# Minibinder design against a T9SS type A sorting domain-containing protein

The target was a T9SS type A sorting domain-containing protein from Verrucomicrobiota.

Target sequence: MKHSLLKTLAILILAGSSIGTAAAEGPLPFEVKVGDQAATHKAGEPFAQIEKPVAADAGISIGNKAEMTIINVHKTAADGVTPDQSAQTAIIILQGTNAGKLDQTMDKQKLSPGKYLLSISSGENTATIKFEVK

Starting binder: MDLEEIIKSKKFKKKIKKLEKEVLKLLKSKSKRKRKIVRIIVRNFAKNPKAAWNLYNILNALKFLLKNKKGELVEKLLEKVAKIIKKEQ

Co-folded model of the target and the binder:
């Protein structure tokens, strides 16, 4: 397993191609719900969003089933899009499930009121959602 | 300001570099293979500006997993990224 991982990466580098995952901007590749709200993406905006503030323990539901889903929760400046570089990012890992809660962070961080970005990596797709905690 | 402007900025590129350094430090000398893999990932993802947001989130997740001694999840995350890189060739 480990040799296969390194071998795969070495082959890609020798081919000289620039390798990267597409940005999470644009239409959602899977449904995302936070609390009782579905995230919506308006044309011309970089991120989808949850319209109304949610509770700090709100549920998260992903319309994509993957063995592992990684969720980064970034607190933002007042603009709702600039990650606050002085704030810690919370991490939520979903293993074998497509549902969880905002308070299920790995370091047991409780989200304070404020504006956030929810960056979701599930399967081969990513999504970024603007939301606010009340 | 949009995400494309943020991820192309010198400030964000410095943040990724700092995060890479933190991850490499957390892996320590006994994880030479994992450190090499992380360097390869950063170099390949950083060539594509549109992938910089995903690279940042991957490195951030690695940092938290390492700080919380979740070695099994670190392995799974590295495997996931390798599959993504292979599929994008």
């Amino acid at each position: 397993m480990k040799h296969s991982l390194l071998k795969t990466l070495a082959i890609l580098i020798l081919a000289g191609s620039s390798i990267g995952t597409a940005a999470a901007e644009g239409p959602l590749p899977f449904e995302v719900k936070v609390g009782d709200q579905a995230a919506t993406h308006k044309a011309g905006e970089p991120f989808a969003q949850i319209e109304k503030p949610v509770a700090a323990d709100a549920g998260i539901s992903i319309g994509n089933k993957a063995e592992m889903t990684i969720i980064n929760v970034h607190k933002t400046a007042a603009d709702g899009v600039t990650p606050d570089q002085s704030a810690q990012t919370a991490i939520i890992i979903l293993q074998g499930t497509n549902a969880g809660k905002l308070d299920q962070t790995m370091d047991k961080q409780k989200l304070s009121p404020g504006k956030y970005l929810l960056s979701i990596s599930s399967g081969e797709n990513t999504a970024t959602i603007k939301f606010e905690v009340k | 300001m949009d995400l494309e402007e943020i991820i192309k900025s010198k400030k964000f590129k410095k943040k990724i570099k700092k995060l890479e350094k933190e991850v490499l430090k957390l892996l320590k000398s006994k994880s030479k293979r994992k450190r090499k893999i992380v360097r390869i990932i950063v170099r390949n993802f950083a060539k594509n500006p549109k992938a910089a947001w995903n690279l940042y989130n991957i490195l951030n997740a690695l940092k938290f997993l390492l700080k919380n001694k979740k070695g099994e999840l670190v392995e799974k995350l590295l495997e996931k990224v390798a599959k993504i890189i292979k599929k994008e060739q």

All structures and effects on binding were computed, not measured.

Trial 1. K70A shortened a binder loop lysine that rested against target M106. On this prediction, the change would make binding much weaker, and it was dropped. The variant could not be placed reliably on the target. Alanine may have been too short to reach the methionine, although that contact alone hardly explained so large a loss.

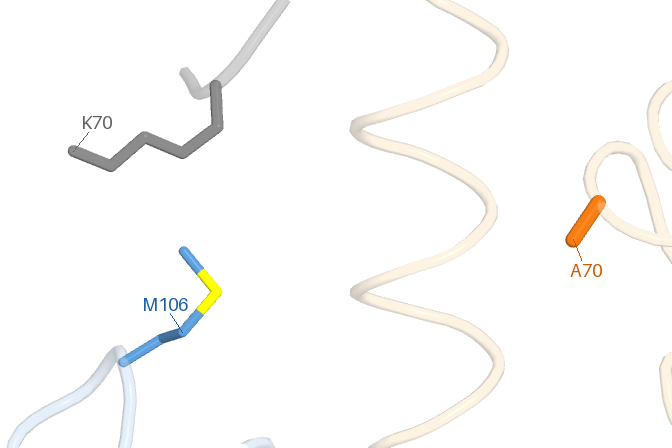
K70A laid onto the parent's pose near target M106, with the old side chain gray, the new one orange and target residues blue. Throughout, dashed lines are the polar contacts of just the one model drawn; the description keeps to bonds found in a majority of the models.

Trial 2. K80Q replaced a helix 5 lysine that hydrogen-bonded to the backbone of target S121. For this variant, predicted binding improved, and it became the parent sequence. Q80 hydrogen-bonded to S121 and the G123 backbone while packing against S122 and G123. An amide can both donate and accept hydrogen bonds, which probably suited this strand end and turn.

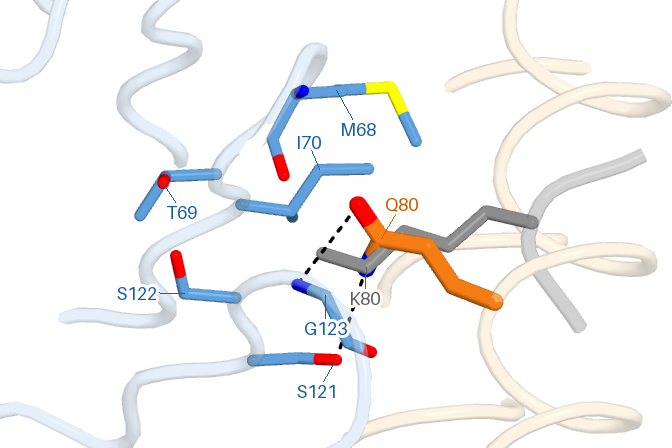
K80Q near target S121, S122 and G123.

Trial 3. A51K enlarged a helix 4 alanine that lay against target T21. The call was that predicted binding went down, so A51 stayed. K51 found no lasting partner and the binder shifted, gaining hydrogen bonds elsewhere but losing the contact of its F45 with T21. A long, charged side chain probably fitted poorly so close to the target loop.

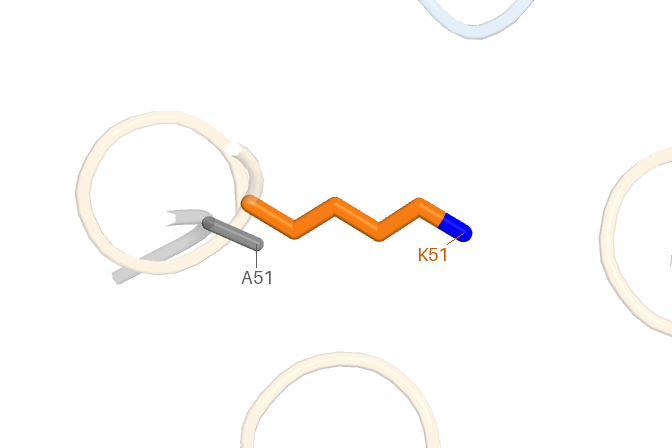
A51K, with the old binder laid onto the new pose and no target residue close enough to draw.

Trial 4. R33N exchanged a helix 3 arginine that leaned on target L6. With R33N, the modelled association seemed to hold, and the parent sequence was retained. N33 only grazed target L9, suggesting that the arginine's packing contributed little.

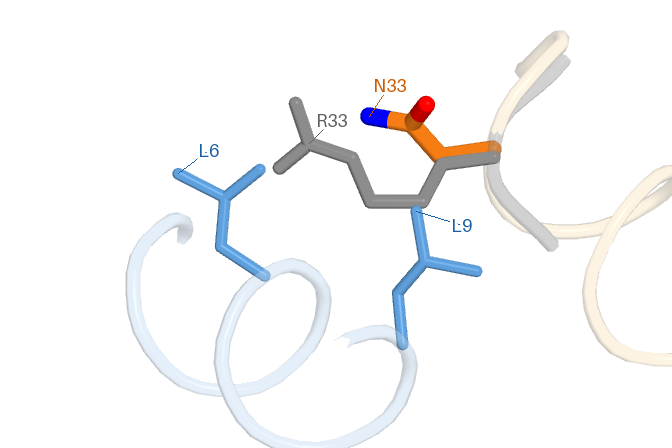
R33N near target L6 and L9.

Trial 5. A61S added a hydroxyl to a helix 4 alanine in faint contact with target I70, N72 and I91. Predicted binding after A61S was stronger, and the change was carried forward. S61 hydrogen-bonded to N72, while binder N57 lost its backbone bond to that residue and binder K76 gained a salt bridge with target E67. Serine probably supplied N72 with a polar partner at little cost in space.

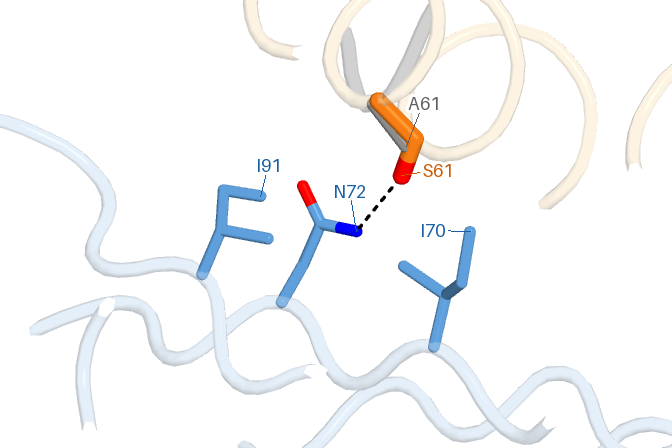
A61S near target I70, N72 and I91.

Trial 6. F64I swapped a helix 4 aromatic ring, which sat on target I91, for a branched side chain. On this prediction, binding would be no different, so F64 stayed. I64 still met I91, and neighbouring binder L65 joined it. The site appeared to accept either hydrophobic shape.

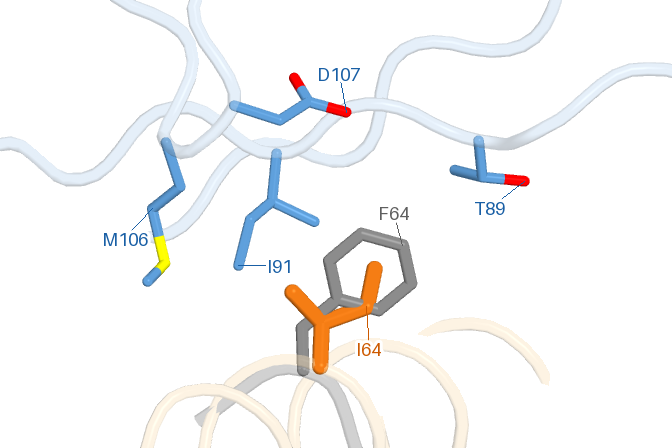
F64I near target T89, I91 and M106.

Trial 7. K15E reversed the charge of a helix 2 residue that touched target Q85. For the K15E variant, predicted binding persisted essentially unchanged, and it was not adopted. E15 merely brushed Q85, so neither the charge nor the contact seemed important.

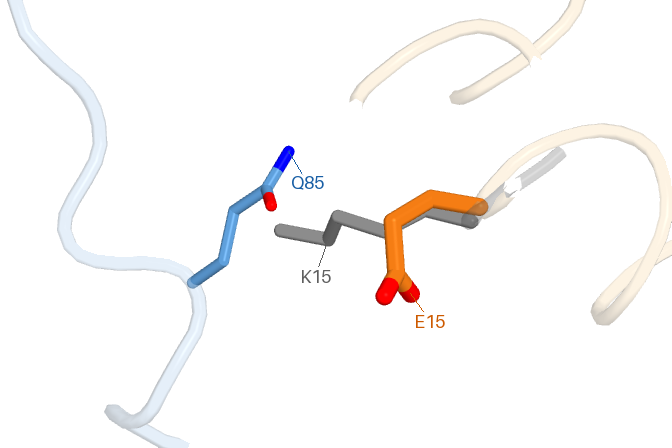
K15E near target Q85.

Trial 8. E75W replaced a helix 5 glutamate that hydrogen-bonded to target S4 and packed against L5. The computed call was that binding fell sharply, and E75 remained. No dependable arrangement of the complex emerged. Tryptophan could not accept a hydrogen bond as the carboxylate did, and its bulk may have crowded the target's N-terminal helix.

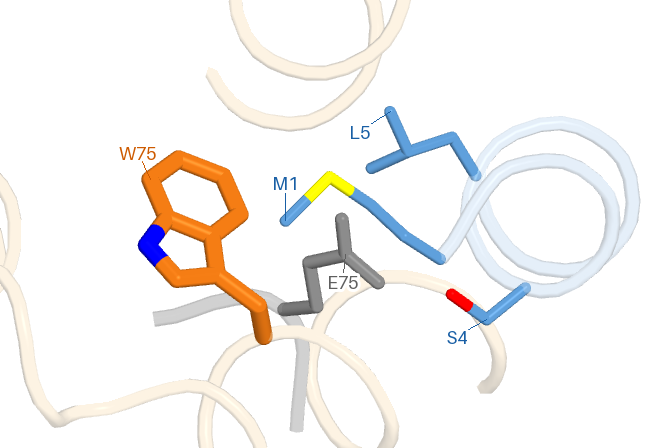
E75W laid onto the parent's pose near target M1, S4 and L5.

Trial 9. I6Y put an aromatic ring in helix 1, where isoleucine had contacted target V81 and T82. With I6Y, the predicted association seemed about level, and the parent sequence stood. Y6 lay against target P83 instead, apparently trading one loop contact for another of similar value.

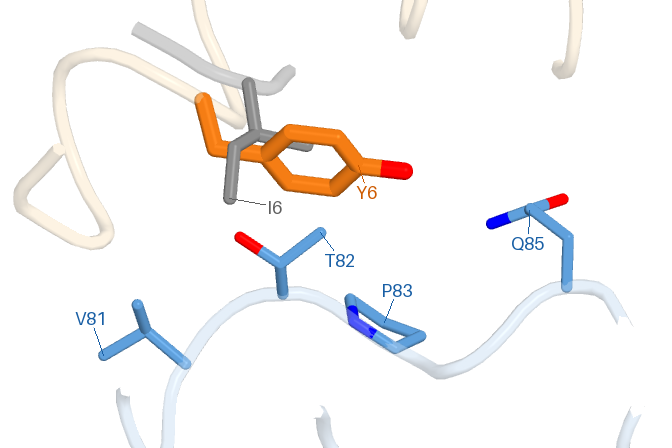
I6Y near target V81, T82 and P83.

Trial 10. R43K altered a helix 3 arginine with no persistent target contact. Expected binding after R43K was about the same, and R43 was kept. Lysine also found no partner and preserved the charge, which probably left the interface undisturbed.

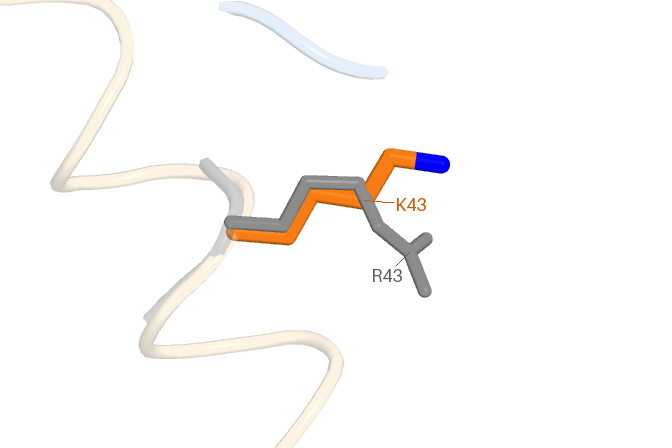
R43K, with no target residue close enough to draw.

Trial 11. I37M replaced a helix 3 isoleucine nestled against target L5, T8 and L12. On this prediction, the change would make little difference to binding, so it was set aside. M37 kept those contacts and also reached L9. Isoleucine may already have covered this largely hydrophobic helix face well enough.

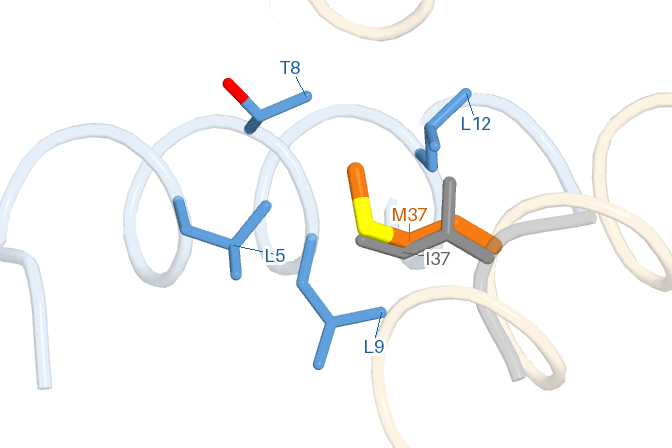
I37M near target L5, T8, L9 and L12.

Trial 12. N54K and E88N were made together. In helix 4, N54 had hydrogen-bonded to the backbone of target A22 and touched T126; in helix 5, E88 had rested on target T21 and A22. For the double variant, predicted binding improved, and it became the parent sequence. K54 only skimmed target A23 to E25 and T126, while N88 stayed on A22 and hydrogen-bonded to T21 through its backbone. Binder Q80 lost its bonds to S121. A more positive binder may have suited the nearby target E25, but neither change could be credited alone.

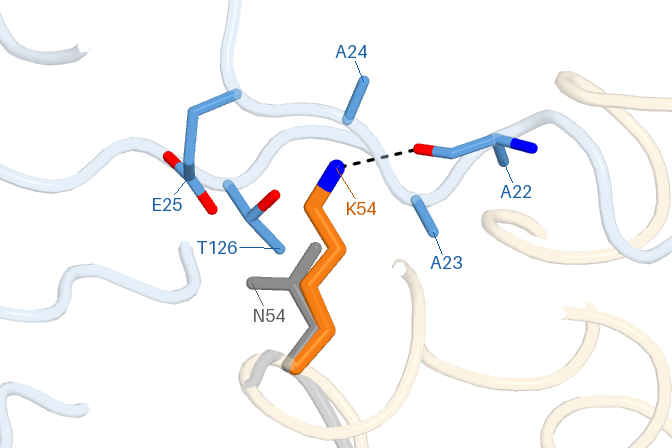
N54K near target A22, A23, A24, E25 and T126.

Trial 13. K36H replaced a helix 3 lysine lying along target L9. The call for K36H was a drop in predicted binding, so K36 stayed. H36 made no stable contact, and binder R33 and E75 lost interactions with target L5 and K2, respectively. Lysine's long, flexible chain probably reached the leucine better than the compact ring could.

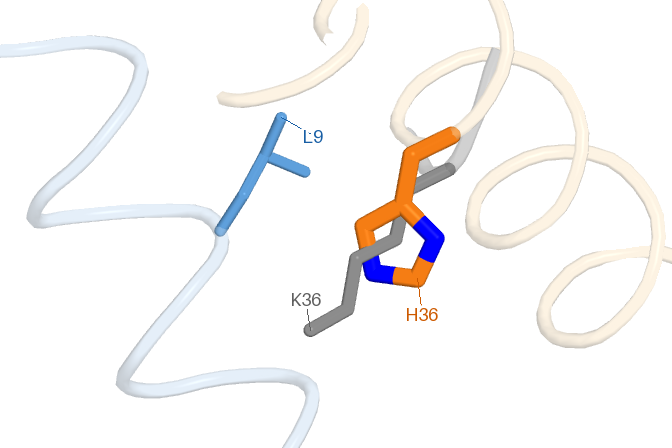
K36H near target L9.

Trial 14. I6Y was tried on the updated parent sequence, where I6 touched target T82. With this change, the modelled association seemed to hold, and I6 was retained. Y6 packed against T82 and P83 and hydrogen-bonded to target Q85. As in trial 9, contacts with this loop appeared to offer no net gain.

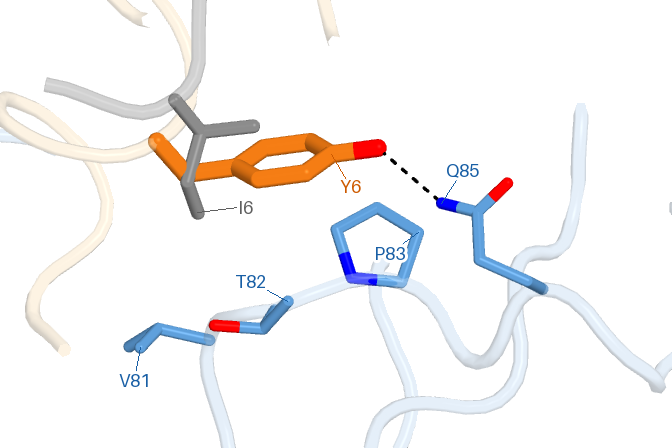
I6Y near target T82, P83 and Q85.

Trial 15. L3F enlarged a helix 1 leucine that packed against target F47. Predicted binding after L3F was stronger, and the change joined the parent sequence. F3 kept the same partner, so the gain may have come from a better fit between the two aromatic rings.

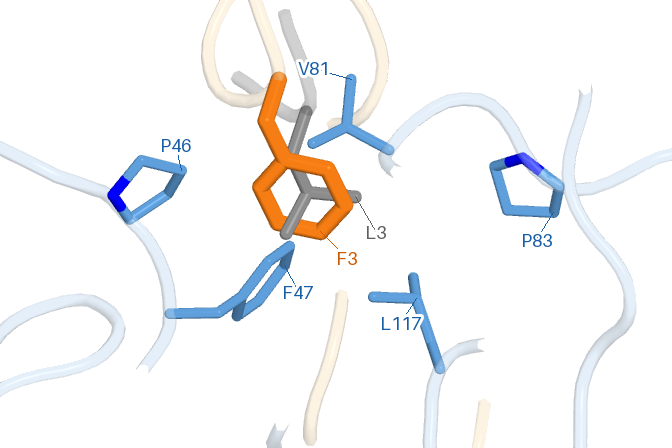
L3F near target P46, F47 and P83.

Trial 16. I37V and N57E were combined. I37 had covered target L5, T8, L9 and L12, while N57, in helix 4, had touched target N72 and hydrogen-bonded to H74 and S119. On this prediction, the pair would make binding far weaker, and both were discarded. V37 touched only T8, E57 only N72, and binder W53 lost its hydrogen bond to target T128. Reduced hydrophobic cover, a charge disrupting the polar network, or both could have been responsible.

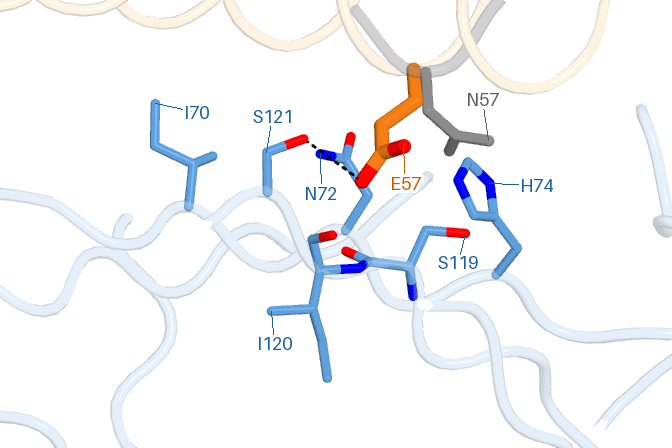
N57E near target N72, H74 and S119.

Trial 17. Q80M replaced the helix 5 glutamine, which by then only packed against target G123. For the Q80M variant, predicted binding deteriorated severely, so Q80 stayed. The complex had no trustworthy placement. Together with trial 2, this suggested a preference for a neutral polar side chain, although the remaining contact did not explain the size of the loss.

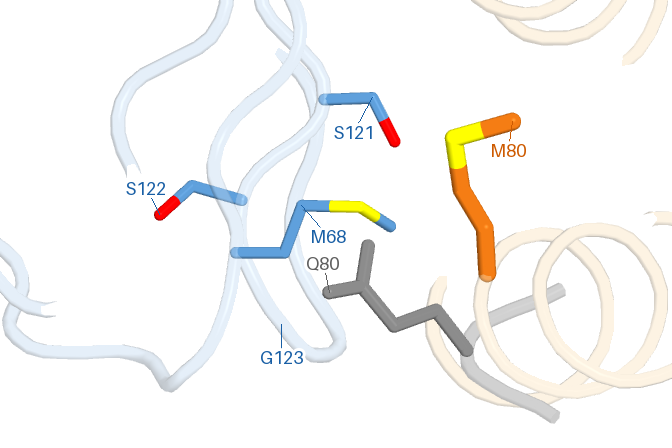
Q80M laid onto the parent's pose near target S121, S122 and G123.

The best design came from trial 15 and carried L3F, N54K, A61S, K80Q and E88N. It was predicted to bind far better than the starting binder, with a confidently modelled interface.

Final binder: MDFEEIIKSKKFKKKIKKLEKEVLKLLKSKSKRKRKIVRIIVRNFAKNPKAAWKLYNILNSLKFLLKNKKGELVEKLLEQVAKIIKKNQ

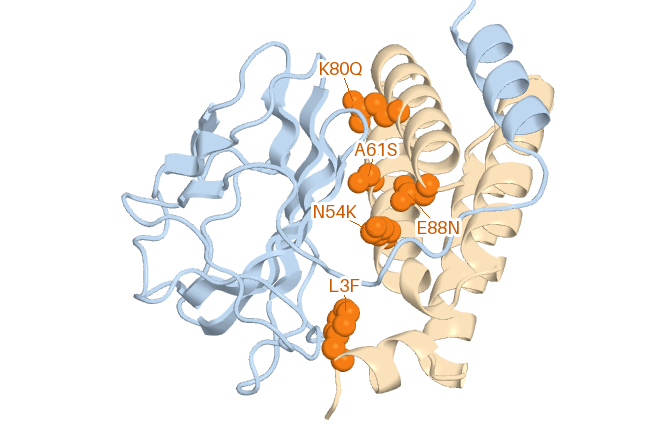
The final complex, with the target pale blue, the binder pale orange and side chains that differ from the start as orange spheres.

The predictions favored a binder that covered both the target's strands and its N-terminal helix. On the strands, helix 4 offered neutral polar groups: S61 and N60 bonded to target N72, and N57 to H74 and S119. Around them, binder W53 packed against target H74, P83 and L117, and position 64 met I91 with either phenylalanine or isoleucine. Phenylalanine was preferred at binder position 3 beside target F47, and glutamine at 80 beside G123. K54 and N88 were supported only as a pair.

Along the target helix, the predictions favored keeping binder K36 against L9, E75 against S4, and isoleucine or methionine at 37 against L5, T8 and L12. They argued against lysine at binder position 51, histidine at 36, alanine at 70, tryptophan at 75, methionine at 80, and V37 combined with E57. Binder positions 6, 15, 33 and 43 tolerated the changes tried without predicted gain.